A tryptophan in a loop near the C-terminus was the most distinctive residue of the site studied on this bacterial thioredoxin-like fold domain-containing protein. The binder was an antibody Fv.

Target sequence: MRHKLEIYVADDCPTCTETVNLANIIVNRYANLDVDLINLNNPDTICPDNVFAVPTFIYNERIIFLGNPSLQELDAYFWETGDP

Starting binder: VH: DVQLKQSGPGLVQPSQSLSITCTVSGFSLTSYNVHWVRQSPGKGLEWLGVIFSKGKIRYNAAFISRLTISKDNSKSQVFFKMNSLQANDTGIYYCGRDTSRVFIAYWGQGTSVTVSS VL: DIQMTQTTSSLSASLGDRVTISCRASQDIYISVNWYQQKPDGTVKLLIYYTTNLESGVPSRFSGSGSGTDYSLTISNLEQEDIATYFCQQNQNFQFTFGGGTKLEIK

Predicted complex (target, then binder):
Amino acid sequence: MRHKLEIYVADDCPTCTETVNLANIIVNRYANLDVDLINLNNPDTICPDNVFAVPTFIYNERIIFLGNPSLQELDAYFWETGDP
Amino acid sequence: DVQLKQSGPGLVQPSQSLSITCTVSGFSLTSYNVHWVRQSPGKGLEWLGVIFSKGKIRYNAAFISRLTISKDNSKSQVFFKMNSLQANDTGIYYCGRDTSRVFIAYWGQGTSVTVSS
Amino acid sequence: DIQMTQTTSSLSASLGDRVTISCRASQDIYISVNWYQQKPDGTVKLLIYYTTNLESGVPSRFSGSGSGTDYSLTISNLEQEDIATYFCQQNQNFQFTFGGGTKLEIK
Repeated sequence: MRHKLEIYVADDCPTCTETVNLANIIVNRYANLDVDLINLNNPDTICPDNVFAVPTFIYNERIIFLGNPSLQELDAYFWETGDP
Repeated sequence: DVQLKQSGPGLVQPSQSLSITCTVSGFSLTSYNVHWVRQSPGKGLEWLGVIFSKGKIRYNAAFISRLTISKDNSKSQVFFKMNSLQANDTGIYYCGRDTSRVFIAYWGQGTSVTVSS
Repeated sequence: DIQMTQTTSSLSASLGDRVTISCRASQDIYISVNWYQQKPDGTVKLLIYYTTNLESGVPSRFSGSGSGTDYSLTISNLEQEDIATYFCQQNQNFQFTFGGGTKLEIK
């Protein structure tokens, strides 16, 4: 079973360049994770009610990071538990 | 003190199975992950797989068809079994504990394995 | 798979020397490099994680650096106990791979 990670970004977001790099790291590092990078400036995008800022990381419909996590924070969340 | 102590046979005949037990102390298998790595003359160091604290297992894709990793948390033991050994499986086999940062901080002493005809 | 290359398989140096061991990845690994020391008796220990972080109990004469595809381990004041083989290892993806090793000898 693959788990869904949604990463919300926007065009006028100074830290979102780092967020794009993190998304690439995550997709290569945690193989059972479906990573979706969602730009709120895309007119086809519906912003979830619980997303008030960017970047926001949502794992299986729950916010897990507000702002960019460090690589160590990502590993602590996804690696240590073996979370499917 | 964190220790990983390995046992198992050193000499294996071709096509037979290799079994190694890694007995750990100084930490709980319910809190840390254990990796297996081998070192061979032809391929150097190779990661073989990991068993996670919660019991999920990940294998190197090249070995998944013949490798089984399991554990007994109450006995502090991790078990490694690899089937259908051939001469190029000769090498030193290690178990090791990772930290929360996806690297192997503590290594066992190694088990030297020779596959002879 | 990501290949890790240590082009120098053997290196000789004098006590007190500064020694640098290089490691190159076949693609960007985003600083996800660990360094290991294997003593002649087969004992292995972690030296450096995430390119620059010194593992607890490792002497401060060891340091790591690099970015992108190019990484290195430096020993700033070589001691007799540093006779060993040194391996880089990438943990960027789940198919962890190691460099071929660099054997360090004291002349």

The structures and binding effects described here were all computed, and none was measured. Numbering runs sequentially along each chain. Binder residues carry a heavy-chain or light-chain label, and unlabelled residues belong to the target.

The tryptophan, Trp79, began a loop stretch running to Asp83 and was contacted by both antibody chains. The light chain also reached two helices, one bearing Ile25 and Arg29, the other Leu71, Gln72 and Asp75. Each design was compared with the baseline, the best binder up to that point.

## Design 1: heavy-chain N33H

Heavy-chain Asn33, in CDR-H1, only grazed Trp79 and Glu80. The prediction for N33H was that binding went up. The histidine packed on Trp79, as did heavy-chain Val50, while light-chain Asn91 and Gln92 made new hydrogen bonds to Arg29. A flat ring probably offered the indole more surface than the small amide had. The swap entered the baseline.

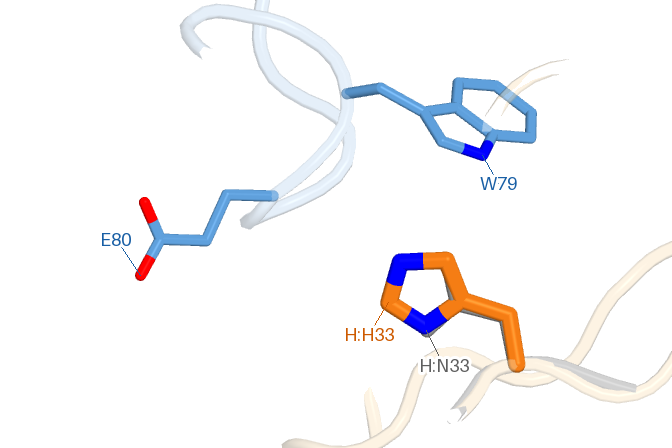
Heavy-chain N33H beside Trp79 and Glu80, with the old side chain gray, the new one orange and target residues blue. Only one of the repeated predictions is pictured each time, with dashes for its possible hydrogen bonds; some don't hold up in repeat predictions, and the text doesn't count them.

## Design 2: light-chain F96V

Light-chain Phe96, in CDR-L3, packed on Trp79. Predicted binding by the F96V variant trailed that of the baseline. Valine made no lasting target contact, and heavy-chain His35 and Val50 also left Trp79. The shorter side chain probably left a gap beside the indole, and the swap was dropped.

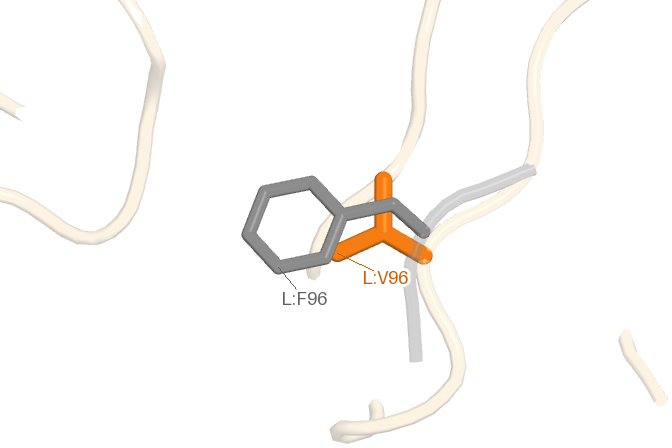
Close-up of the light-chain F96V swap.

## Design 3: light-chain F96W

The same light-chain phenylalanine was next replaced with a larger aromatic residue. Following F96W, the binder was predicted to bind more weakly. The new ring found no stable contact, and heavy-chain His35 and Val50 again lost Trp79. Since smaller and larger replacements both fell short, the space appeared to fit phenylalanine closely, and it stayed.

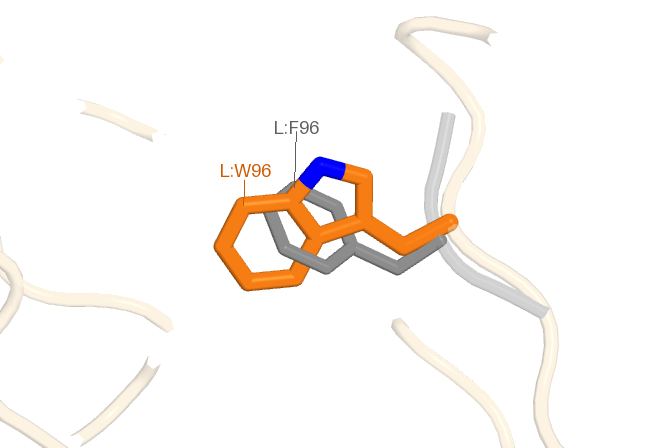
Close-up of the light-chain F96W swap.

## Design 4: heavy-chain K54I

Heavy-chain Lys54, in CDR-H2, brushed Glu80. For K54I, the computed call was a drop in binding. The variant could not be placed reliably on the target, so its contacts offered no explanation. Lysine, which was retained, may have complemented this acidic loop without touching it closely.

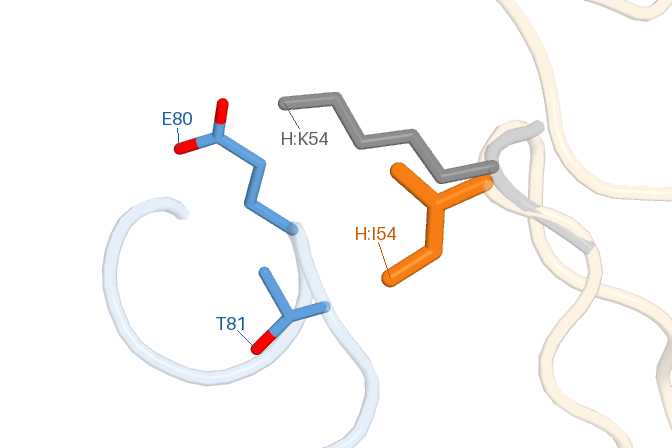
Heavy-chain K54I overlaid on the earlier pose, near Glu80 and Thr81.

## Design 5: heavy-chain D98T

Heavy-chain Asp98, in CDR-H3, hydrogen-bonded to Trp79. Modelled binding by the D98T variant fell far behind that of the baseline, and its position on the target was uncertain. A carboxylate is a good acceptor for an indole NH, and threonine probably lacked the reach and charge to replace it. Aspartate remained.

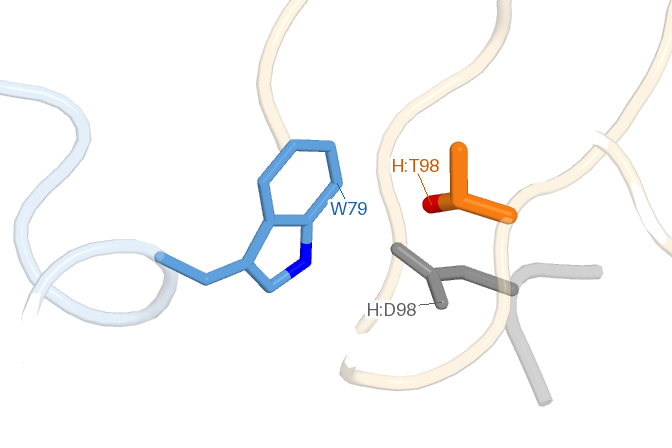
Heavy-chain D98T shown with Trp79.

## Design 6: light-chain N91D

Light-chain Asn91, in CDR-L3, formed a hydrogen bond with Arg29. After N91D, the binder was expected to hold the target less tightly. Aspartate did form a salt bridge with Arg29, but light-chain Gln92 lost its hydrogen bond to that arginine. Light-chain Tyr30 also left Ile25, and heavy-chain Lys56 lost a salt bridge with Asp83. The new ion pair apparently cost more than it returned and was not adopted.

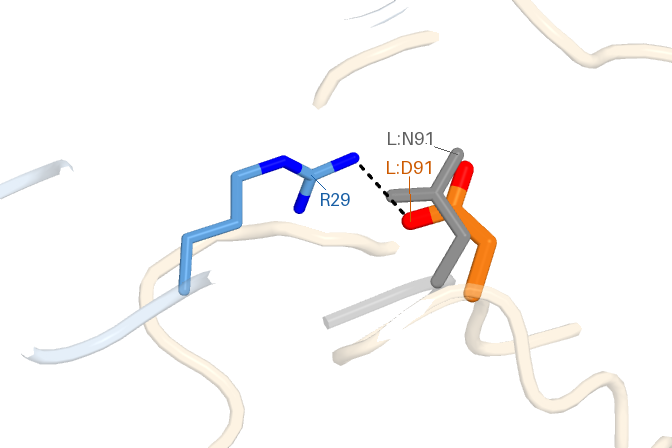
Light-chain N91D shown with Arg29.

## Design 7: light-chain S32N

Light-chain Ser32, in CDR-L1, also hydrogen-bonded to Arg29. The prediction for S32N was that binding went down. Asparagine kept the bond and light-chain Ile31 gained packing on Leu71, but light-chain Gln92 lost both its hydrogen bond and its packing with Arg29. The larger amide may have disturbed the arrangement around the arginine, and serine was kept.

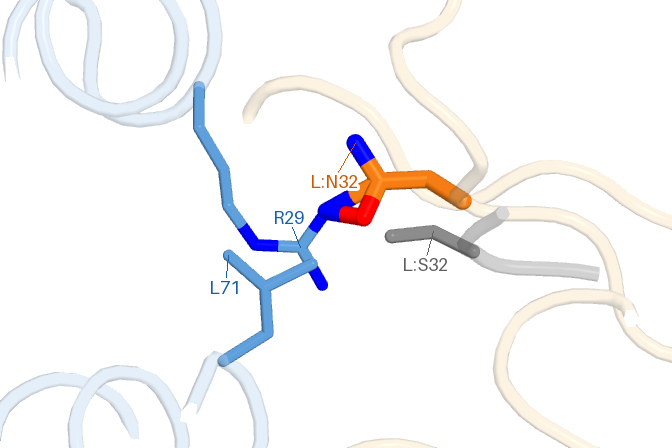
Light-chain S32N shown with Arg29 and Leu71.

## Design 8: heavy-chain V102R

Heavy-chain Val102, in CDR-H3, packed on Asp75 and Trp79. Predicted binding by the V102R variant surpassed that of the baseline. Arginine kept both contacts, extended to the target's Arg29 and Tyr30, and hydrogen-bonded to the Arg29 backbone. Heavy-chain His33, His35 and Val50 lost packing on Trp79, but heavy-chain His33 gained a hydrogen bond to its backbone and packing on Glu80, and heavy-chain Phe52 reached Thr81.

The added reach apparently outweighed the closeness of two positive charges, perhaps helped by nearby Asp75. The swap joined heavy-chain N33H in the baseline.

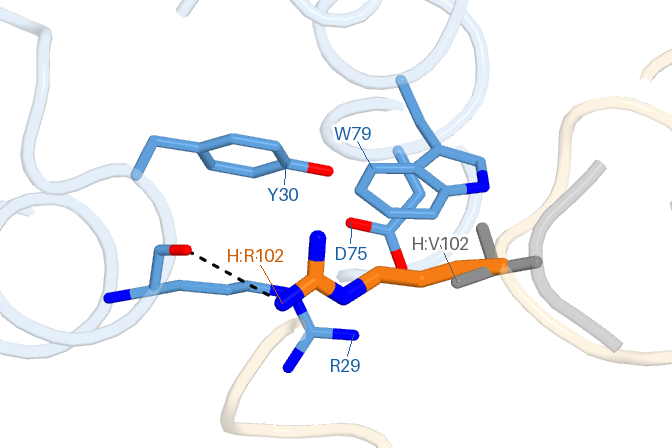
Heavy-chain V102R among the target's Arg29, Tyr30, Asp75 and Trp79.

## Design 9: light-chain Q92L

Light-chain Gln92, in CDR-L3, hydrogen-bonded to the Ile25 backbone and to Arg29, on which it also packed. Following Q92L, the binder was predicted to bind far more weakly, and no dependable pose emerged. Leucine is similar in size but has no polar side-chain group, which probably explained the loss. The swap was discarded.

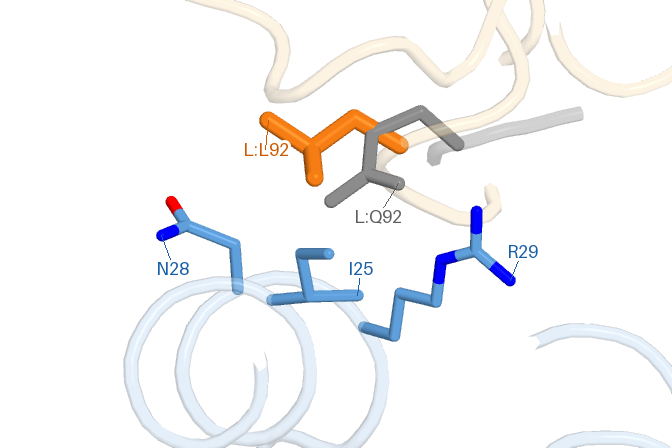
Light-chain Q92L shown with Ile25, Asn28 and Arg29.

## Design 10: light-chain Y30R

Light-chain Tyr30, in CDR-L1, rested on Ile25. For Y30R, the computed call was a steep fall in binding. The variant had no well-defined placement on the target. A flexible, charged side chain was probably a poor substitute for a ring covering a hydrophobic helix residue, and tyrosine stayed.

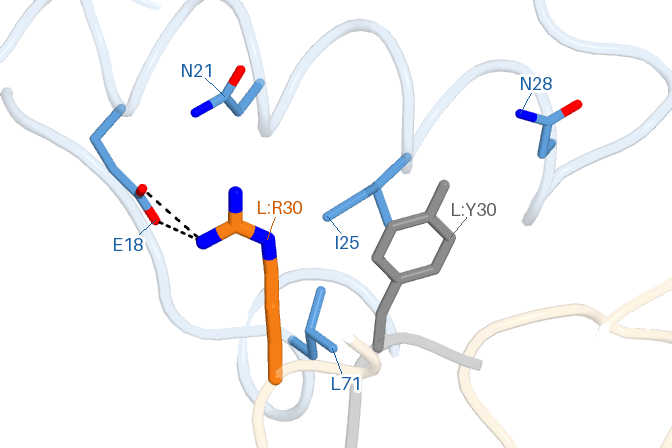
Light-chain Y30R near Glu18, Asn21, Ile25, Asn28 and Leu71.

## Design 11: heavy-chain S53A

Heavy-chain Ser53, in CDR-H2, made only marginal contact with Glu80. Modelled binding by the S53A variant resembled that of the baseline. Alanine had no persistent target contact, suggesting that the hydroxyl had contributed little. The swap was not carried forward.

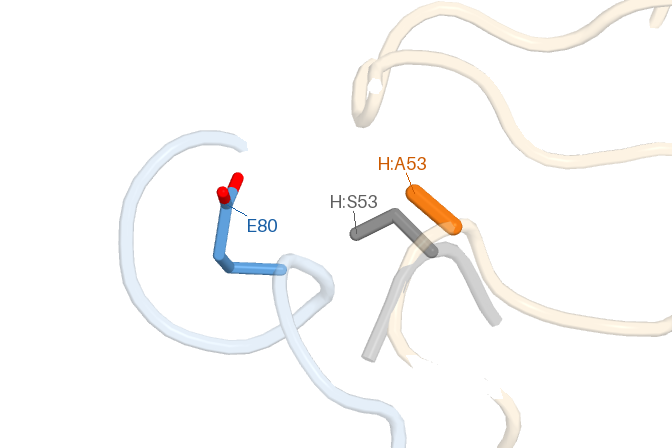
Heavy-chain S53A shown with Glu80.

## Design 12: light-chain F94L

Light-chain Phe94, in CDR-L3, lay against Trp79. With F94L, the binder was expected to bind more strongly. Leucine still packed on Trp79, light-chain Phe96 regained packing there, and light-chain Gln92 shifted its packing from Arg29 to Ile25. Heavy-chain Lys56 lost its salt bridge with Asp83, and heavy-chain Arg102 left the target's Tyr30. The smaller hydrophobic residue may have let its neighbours settle more closely. The swap was added to the baseline.

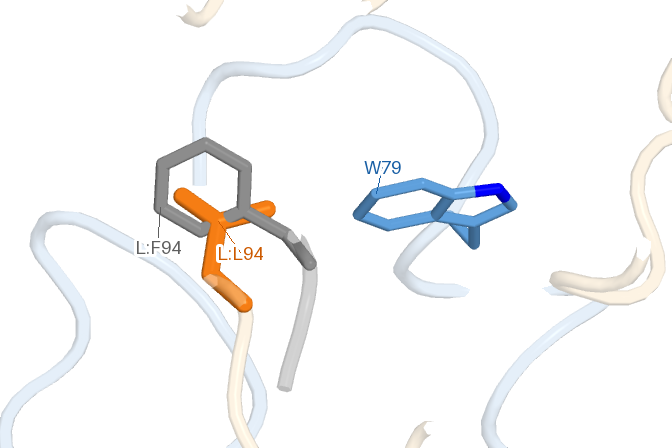
Light-chain F94L shown with Trp79.

## Design 13: light-chain N93Y

Light-chain Asn93, in CDR-L3, lightly touched Asn28. The prediction for N93Y was that binding went sharply down. Tyrosine packed on Asn28, and light-chain Tyr50 gained a hydrogen bond to Arg29. Across the interface, however, heavy-chain His33 lost its bond to the Trp79 backbone and heavy-chain Phe52 left Thr81 and Gly82. The bulky ring may have tilted the Fv away from the loop, and it was rejected.

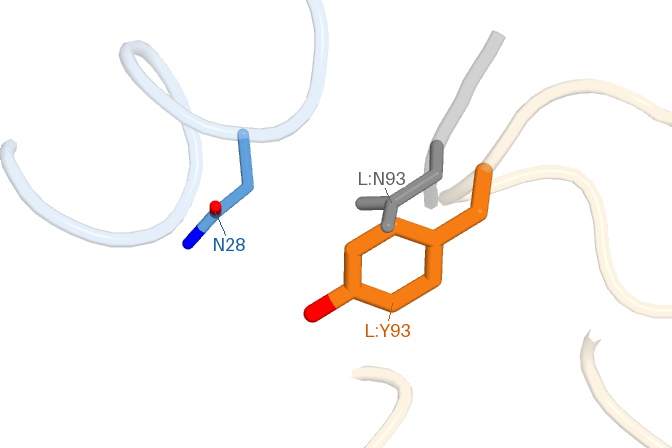
Light-chain N93Y shown with Asn28.

## Design 14: heavy-chain S100G

Heavy-chain Ser100, in CDR-H3, had initially hydrogen-bonded to Glu80 but now only skimmed Asp75, Ala76 and Trp79. Predicted binding by the S100G variant lagged far behind that of the baseline, with no trustworthy pose. Such light contacts did not explain the loss, though glycine may have made CDR-H3 too flexible. Serine was retained.

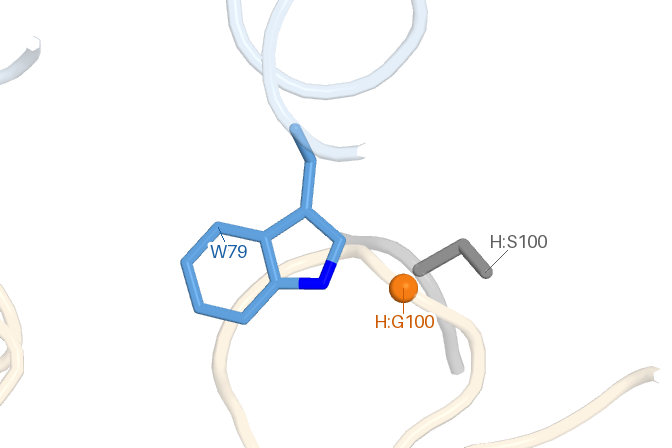
Heavy-chain S100G shown with Trp79.

## Design 15: heavy-chain R58D

Heavy-chain Arg58, in CDR-H2, hydrogen-bonded to the Gly82 backbone. Following R58D, the binder was predicted to bind much more weakly, and its placement was unresolved. Aspartate could not donate a hydrogen bond to a backbone carbonyl, and its charge was probably unwelcome near Asp83. The baseline was unchanged.

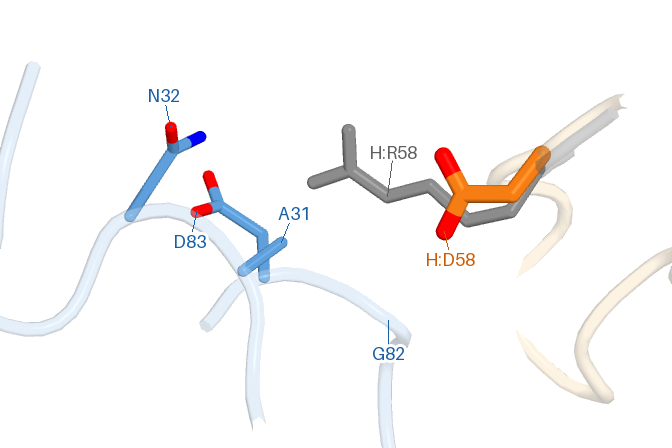
Heavy-chain R58D overlaid on the earlier pose, near Ala31, Asn32, Gly82 and Asp83.

## Preferences of the site

The best binder was design 12, which combined heavy-chain N33H/V102R with light-chain F94L. Its predicted binding was far better than that of the starting Fv, although confidence in the modelled interface was only moderate.

Final binder: VH: DVQLKQSGPGLVQPSQSLSITCTVSGFSLTSYHVHWVRQSPGKGLEWLGVIFSKGKIRYNAAFISRLTISKDNSKSQVFFKMNSLQANDTGIYYCGRDTSRRFIAYWGQGTSVTVSS VL: DIQMTQTTSSLSASLGDRVTISCRASQDIYISVNWYQQKPDGTVKLLIYYTTNLESGVPSRFSGSGSGTDYSLTISNLEQEDIATYFCQQNQNLQFTFGGGTKLEIK

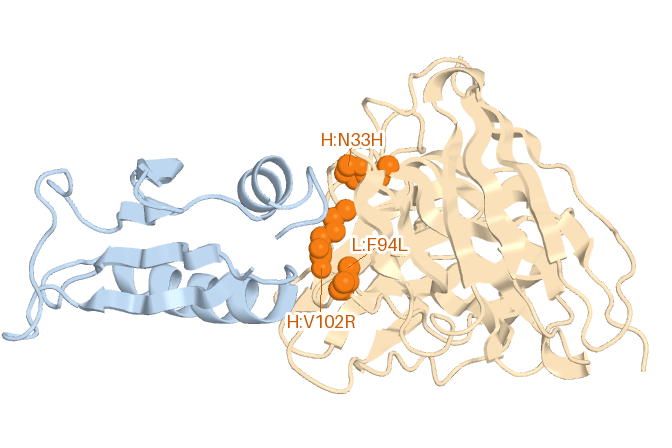
The whole final complex, with the target pale blue, the binder pale orange and side chains that differ from the start as orange spheres.

The predictions favored a closely fitted enclosure for Trp79. Its hydrophobic walls came from heavy-chain Val50 and Phe52 and light-chain Leu94 and Phe96. Heavy-chain Asp98 supplied a hydrogen-bond acceptor, and heavy-chain His33 provided both ring packing and a bond to the target backbone. Heavy-chain Arg102 was long enough to span from Trp79 and Asp75 to Arg29.

On the helices, the predictions favored neutral polar partners for Arg29, namely a small serine at light-chain 32, asparagine at light-chain 91 and glutamine at light-chain 92. Ile25 was better served by the ring of light-chain Tyr30 than by arginine. Light-chain Tyr50, never varied, covered Leu71 and Gln72 and hydrogen-bonded to Asp75. Beside the acidic loop, basic residues were preferred at heavy-chain 54 and 58.

Changes to avoid, by these predictions, included resizing light-chain Phe96, removing the polar groups of heavy-chain Asp98 or light-chain Gln92, and introducing glycine at heavy-chain 100 or an acid at heavy-chain 58. New local contacts, whether a salt bridge from light-chain 91 or ring packing from light-chain 93, were disfavored when they came at the expense of established ones.